Researcher: The target is a polyketide cyclase from Mycobacterium, possibly just one domain of it.

Target sequence: MILTADRQIAASPAAVWELLVDLDAWPKWGPTIRGARLDEPHTELGLHATGMVQTSLLVSAPFEVTEFDPGRSWAWKVAGVPATRHRVDPVGDGARVSMSVPWWAAPYLTVCSIAVRRIDAMLTGA

Starting nanobody, numbered sequentially: QVQLVESGGGLVRTGGSLRLSCAASGSSSRPEIMKWYRQAPGLQREWIATIINVVNIVYASSVEGRFTGSRENEETVYLYLNNLEPEDTAVYYCEVLRLSRDVNYWGQGTQVTVSS

Here is the predicted structure of the unmutated complex.
């Protein structure tokens, strides 16, 4: 069972996607993220890209991108554990951003709810 | 330290046009997200537009079709104000969401006054 937090945003799907895949933007919308970087030779997020993510408790963890559908969705493992799936879908002239977790990570859904609200605020007046 | 300078405000008649600019000094090797707001006396600040890059620009519904944003380069954006009405009278502010640092910056604003 997959649990999802989502939000409809009055911005193009491309605008939302750019924030989802830009590692420098992750700390601005991800409340548990303080920083992230890709391992060389990766220069952008993509399938099987690896890197390090620094959490809010100053703990760094390795990550690997396990799903990547350009302009639509991506998912990852952090420290070998399946983590969030990030998705954007067109809705009218705007978009719906979604972040999903496995059922056993249900408490993290609150973090996902905050994240989608922050993405809206970065792109609009919300 | 980033310094934001808005400019291009002034007095125009109803139906007139202005171009506002916002320059973010303090060097960045990447485009930052830049947002336009306005605040009329006695009112809360109102979001106008978000300029993500050259292609991705988002507008508030209140100004869509009349105002146009653009990005010249990594440090400078414009806001073209067309068909101005007295209700557009406000101080217009720029905000930079600095992605390479976990801080946001605001300028001091530029006054736009639209006379009837």
């Amino acid at each position: 069972m997959i649990l999802t937090a989502d939000r409809q945003i009055a911005a193009s799907p491309a605008a939302v996607w750019e924030l989802l895949v830009d590692l420098d933007a992750w700390p601005k919308w991800g409340p548990t993220i303080r920083g992230a970087r890709l391992d060389e030779p990766h220069t952008e997020l993509g399938l099987h890209a690896t890197g390090m993510v620094q959490t809010s408790l100053l703990v760094s963890a390795p990550f690997e991108v396990t799903e990547f559908d350009p302009g639509r969705s991506w998912a990852w493992k952090v420290a070998g554990v399946p983590a969030t799936r990030h998705r954007v879908d067109p809705v009218g002239d705007g978009a719906r951003v979604s972040m999903s977790v496995p059922w056993w990570a249900a408490p993290y859904l609150t973090v996902c709810s905050i994240a989608v609200r922050r993405i809206d605020a970065m792109l609009t007046g919300a | 330290q980033v310094q934001l300078v808005e400019s291009g405000g002034g007095l125009v008649r109803t139906g007139g046009s202005l171009r506002l600019s916002c320059a973010a000094s303090g060097s960045s090797s990447r485009p930052e997200i830049m947002k336009w707001y306005r605040q009329a006396p006695g009112l809360q600040r109102e979001w106008i537009a978000t300029i993500i890059n050259v292609v991705n620009i988002v507008y508030a519904s209140s100004v869509e079709g009349r105002f146009t944003g653009s990005r010249e380069n990594e440090e400078t954006v414009y806001l073209y104000l067309n068909n101005l009405e007295p209700e557009d009278t406000a101080v217009y502010y720029c905000e930079v969401l600095r992605l390479s640092r976990d801080v946001n910056y605001w300028g001091q604003g530029t006054q736009v006054t639209v006379s009837s």

Modeller: All the structures and binding effects here come from computation, not measurement.

Researcher: Is it correct that the nanobody mutant Leu97Lys/Val103Ala outperforms the starting design?

Modeller: No, it is predicted to bind far worse. Leu97 in CDR3 packs against the target's helical Met122, whereas Lys97 forms a salt bridge with target Glu18 in a different pose. Position 103 goes from grazing target Lys28 to grazing Thr43. Losing the hydrophobic contact may be what unsettles the pose.

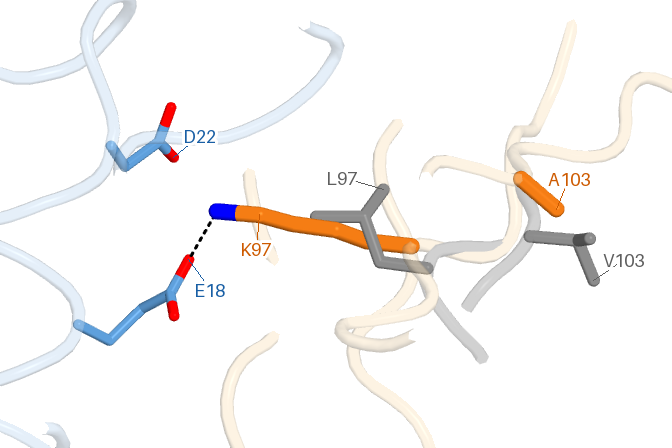
Leu97Lys/Val103Ala near target Glu18 and Asp22, with old side chains gray, new ones orange and target residues blue. Throughout, dashed lines are the polar contacts of just the one model drawn; a bond that most other predictions lack is treated as absent in the text.

Researcher: Does Arg30Gly/Leu97Lys bind more tightly or more loosely than the start?

Modeller: Far more loosely, by prediction, with no reliable pose. Glycine cannot make the salt bridges from Arg30 in CDR1 to target Asp22 and Asp24, and lysine again puts a charge where leucine meets target Met122. Either could be responsible.

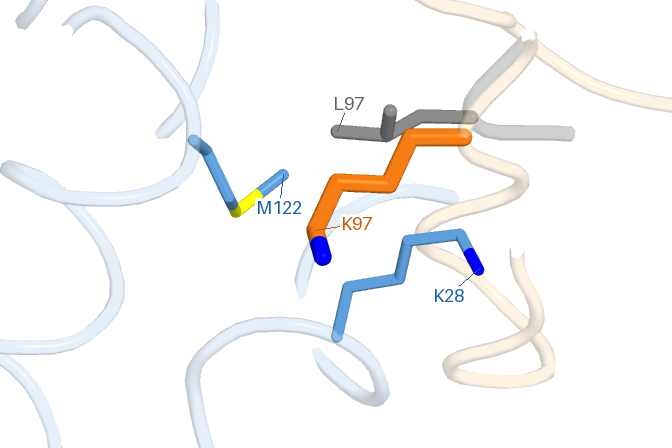
Leu97Lys overlaid on the earlier pose, near target Lys28 and Met122.

Researcher: Can you tell me whether Leu97Phe/Arg101Asn improves or worsens binding?

Modeller: It greatly worsens predicted binding. Phe97 lies against target Lys28 instead of Met122. In the same loop, Arg101's backbone hydrogen bond to that lysine fades to a faint contact with asparagine, and the binder's Asn104 loses its bond to it too. Hydrophobic character alone may not be enough at 97.

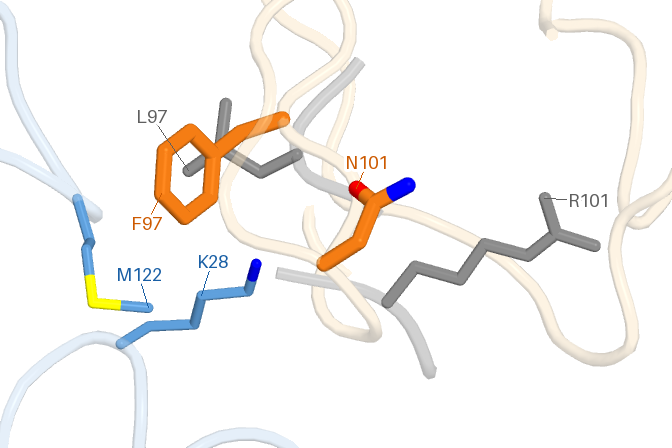
Leu97Phe/Arg101Asn with target Lys28 and Met122.

Researcher: Is it fair to say Thr50Ile/Leu97His beats the start?

Modeller: No, it is predicted to fall far behind, and no dependable pose emerges. Thr50 in CDR2 packs on target Leu123 and hydrogen-bonds to its backbone. Isoleucine lacks the hydroxyl for that bond, while histidine brings a polar ring to the contact with target Met122.

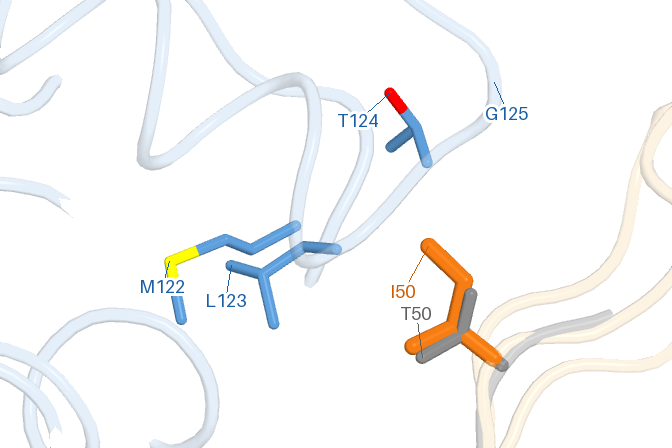
Thr50Ile overlaid on the earlier pose, beside target Met122 through Gly125.

Researcher: Would Arg30Gly/Val58Lys hold the target more tightly or more loosely?

Modeller: Much more loosely in the prediction, with the binder's placement uncertain. Arg30's salt bridges are given up, and Val58 in CDR2, which rests on the target's loop residue Ala11, becomes long and charged. That probably suits a small nonpolar contact poorly.

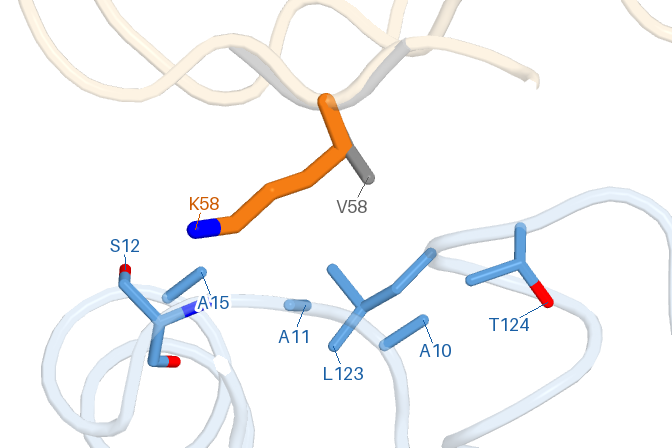
Val58Lys overlaid on the earlier pose, near target Ala11, Ala15 and Leu123.

Researcher: Does Ile52Val/Asp102Glu help or hurt?

Modeller: It improves predicted binding and becomes the best design so far. In CDR2, Ile52 packs on target Ala15 and Leu123, while the smaller valine only brushes Glu18 and Leu123. In CDR3, Asp102 hardly reaches target Lys28, but Glu102 hydrogen-bonds to it through its backbone. That bond may outweigh the lost packing, though neither mutation is tested alone.

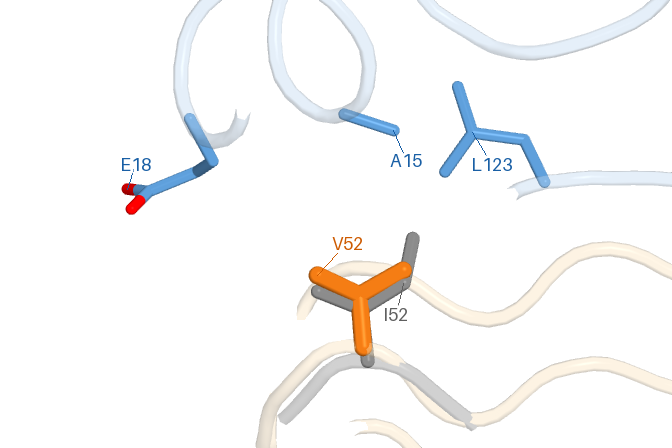
Ile52Val with target Ala15, Glu18 and Leu123.

Researcher: With those two carried forward, does Val58Gly/Arg98Tyr outperform the best design so far?

Modeller: No, it is predicted to underperform badly and has no trustworthy pose. Glycine removes the side chain resting on target Ala11. Arg98 in CDR3 hydrogen-bonds to target Lys28 through its backbone, which tyrosine could do in principle, so any harm there may involve loop shape.

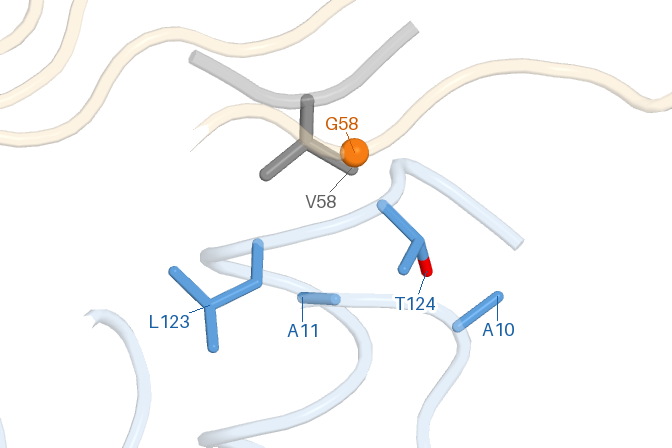
Val58Gly overlaid on the earlier pose, near target Ala11 and Leu123.

Researcher: Is binding tighter or looser with Asn56Ser/Leu99Phe?

Modeller: Looser, the prediction says. Ser56 in CDR2 keeps asparagine's contact with target Ala15 but not Ala14. Phe99 in CDR3 keeps leucine's packing on target Asp24 and Ala25 and adds Lys28 and Met122. The binder's Asn53 gains a hydrogen bond to target Glu18, but its Lys35 loses one to the target's Met122 backbone. The ring may crowd that spot despite touching more.

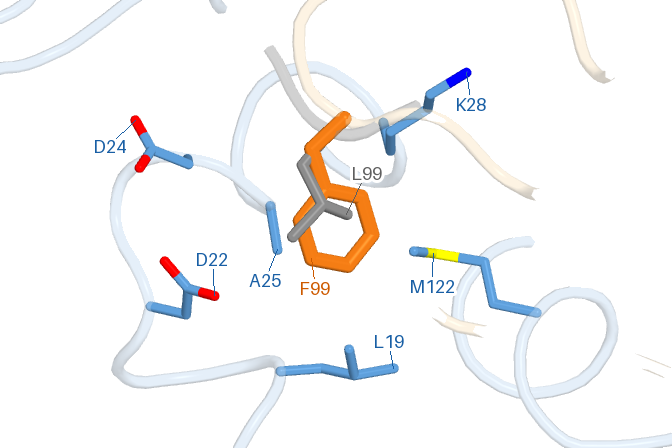
Leu99Phe with target Asp24, Ala25, Lys28 and Met122.

Researcher: Can you tell me whether Leu99Pro/Ser100Trp improves or worsens binding?

Modeller: It improves predicted binding, making this the best design so far. Pro99 leaves target Asp24 and Ala25 for Pro27. Ser100 only skims target Asp24, whereas Trp100 packs on target Pro31, Ile114 and Arg118 and makes a backbone-to-backbone hydrogen bond with Pro27. The indole plausibly covers new nonpolar surface while proline stiffens the loop.

Elsewhere, the binder's Glu32 gains a salt bridge to target Lys28, and Val52 settles against target Glu18. The binder's Arg98 and Asn104 lose their bonds to that lysine, and Asn56 leaves target Ala14.

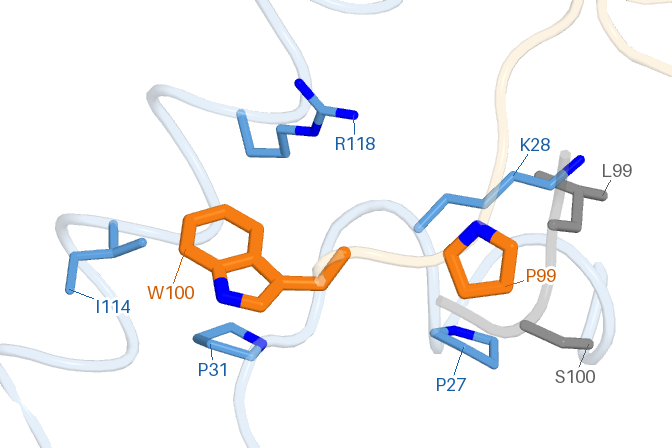
Leu99Pro/Ser100Trp with target Pro27, Pro31, Ile114 and Arg118.

Researcher: Building on that pair too, is it correct that Lys35Glu/Arg98Gly does better?

Modeller: No, it is predicted to do far worse, without a credible pose. Lys35, by CDR1, hydrogen-bonds to the backbone of target Ala121, Met122 and Thr124 at a helix end. Exposed carbonyls there should welcome a positive donor and repel glutamate. Arg98 now only grazes target Lys28 and Arg118, though glycine could loosen CDR3.

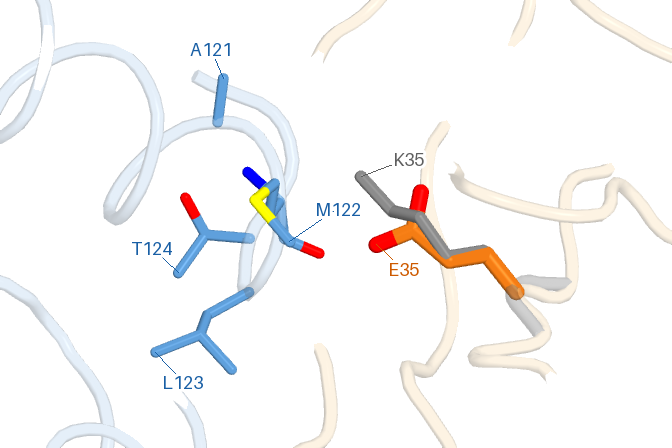
Lys35Glu overlaid on the earlier pose, beside target Ala121 through Thr124.

Researcher: Does Arg30Ser/Leu97Tyr bind more tightly or more loosely?

Modeller: Far more loosely, as modelled. Ser30 gives up arginine's packing and salt bridge with target Asp24 and merely brushes Lys28. Tyr97 packs on target Ala121 and Met122 but loses leucine's backbone bond to Lys28. The binder's Pro31, Ile33 and Trp100 find new contacts, apparently too little to offset these losses and those of its Glu32 salt bridge and Val52 and Pro99 packing.

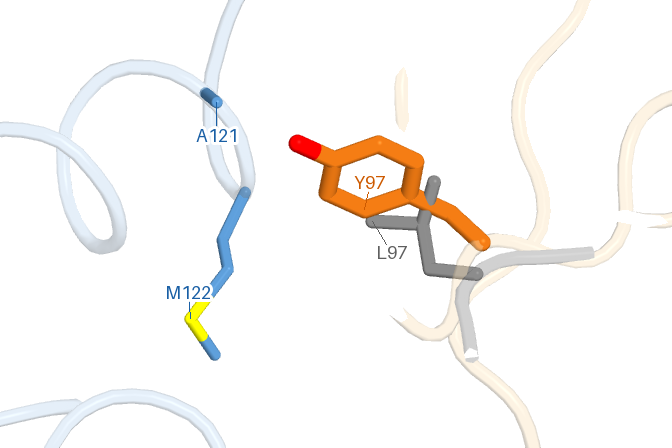
Leu97Tyr with target Ala121 and Met122.

Researcher: What does Leu97Gly/Asn104Tyr do to binding?

Modeller: It sharply worsens predicted binding. Gly97 holds neither target Met122 nor Lys28, and CDR3 position 104 has no lasting contact before or after. The pose shifts, and the binder's Glu32, Val52 and Pro99 again lose their partners. This suggests that Leu97 helps seat the whole interface.

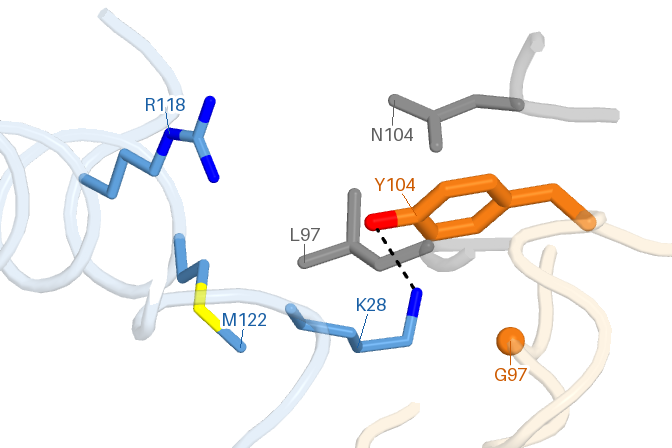
Leu97Gly/Asn104Tyr near target Lys28, Arg118 and Met122.

Researcher: Is it right that Asn53Arg/Leu97Met outperforms the best design so far?

Modeller: No, it is predicted to underperform. Met97, flexible and nonpolar, keeps leucine's contacts with target Met122 and Lys28. In CDR2, Arg53 replaces asparagine's hydrogen bond to target Glu18 with packing alone, despite their opposite charges. The binder's Asn56 picks up a bond to that glutamate and touches target Ala14, so the contacts don't clearly explain the drop.

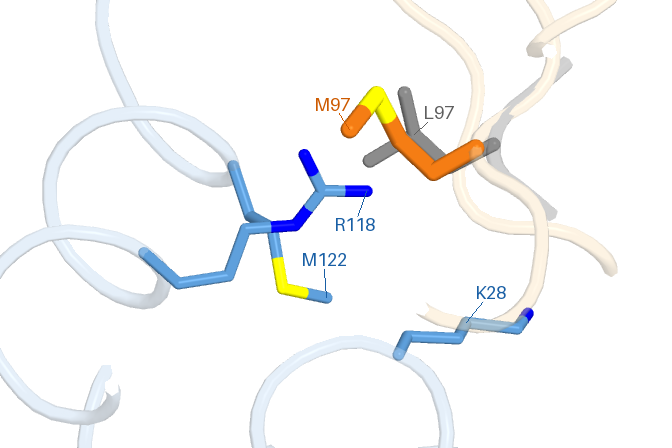
Leu97Met with target Lys28, Arg118 and Met122.

Researcher: Would Arg30Ile/Thr50His make binding tighter or looser?

Modeller: Much looser in the prediction, which settles on no clear pose. Isoleucine cannot form Arg30's salt bridge with target Asp24. Histidine can hydrogen-bond, but its ring is probably too bulky to copy threonine's close fit against target Leu123.

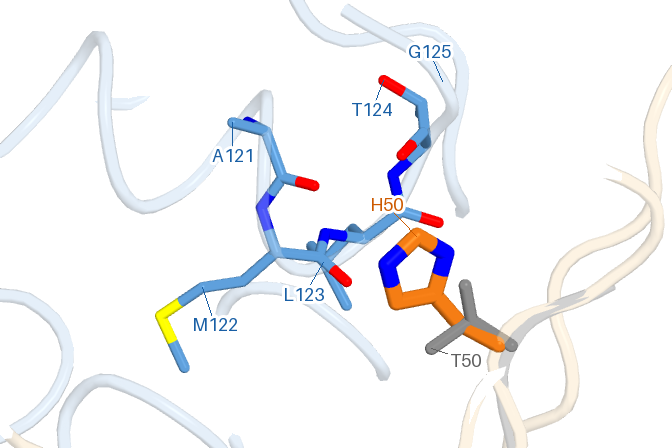
Thr50His overlaid on the earlier pose, beside target Ala121 through Gly125.

Researcher: Does Arg98Asp/Pro99Trp improve or worsen binding?

Modeller: It worsens predicted binding greatly, leaving the pose unresolved. Tryptophan replaces the compact proline resting on target Pro27 and may disturb the loop that presents Trp100. Aspartate might seem suited to the target's nearby Lys28 and Arg118, which Arg98 only skims, but no benefit shows in this pairing.

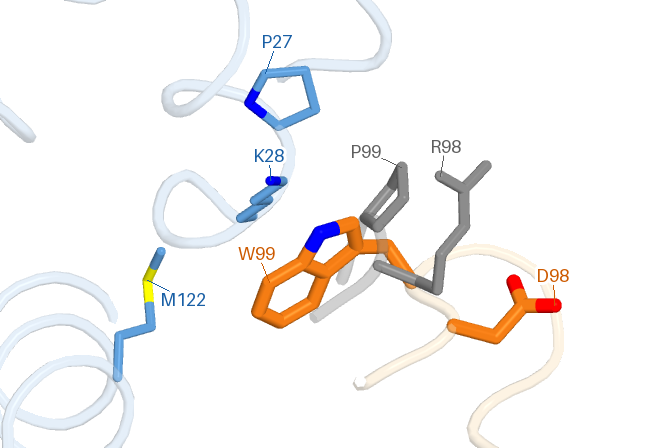
Arg98Asp/Pro99Trp overlaid on the earlier pose, near target Pro27, Lys28 and Met122.

Researcher: Which design is best overall?

Modeller: The one carrying Ile52Val/Leu99Pro/Ser100Trp/Asp102Glu, which is predicted to bind far better than the start, with a confidently modelled interface.

Its sequence is: QVQLVESGGGLVRTGGSLRLSCAASGSSSRPEIMKWYRQAPGLQREWIATIVNVVNIVYASSVEGRFTGSRENEETVYLYLNNLEPEDTAVYYCEVLRPWREVNYWGQGTQVTVSS

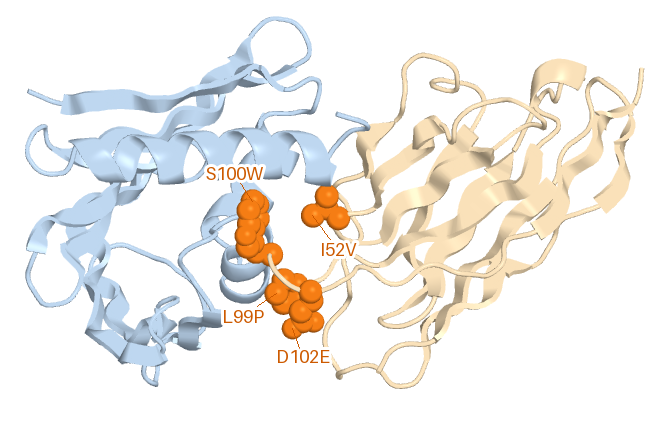
The final complex, with the target pale blue, the binder pale orange and the mutated side chains as orange spheres.

Researcher: What does this target want from a binder?

Modeller: The predictions favor a close fit around the target's helix end, from Ala121 to Gly125. The binder supplies a positive donor at Lys35, a small hydroxyl side chain at Thr50, an aromatic at framework Trp47 and an aliphatic at Leu97. In CDR3, they favor compact Pro99 on target Pro27, paired with a large aromatic at 100 reaching target Pro31, Ile114 and Arg118.

Around these, the binder's Arg30 and Glu32 complement the charges of target Asp24 and Lys28. Its Asn53 hydrogen-bonds to target Glu18, and its modestly sized Val52, Asn56 and Val58 rest on target Glu18, Ala15 and Ala11, respectively. One possible flaw remains, with binder Arg101 close to the like-charged target Arg34.

The predictions disfavor replacing binder Arg30, Thr50 or Val58, reversing the charge at 35, putting a charge, ring or glycine at 97, and placing an aromatic at 99. Because every mutant carries two mutations, each of these single-position preferences is an inference.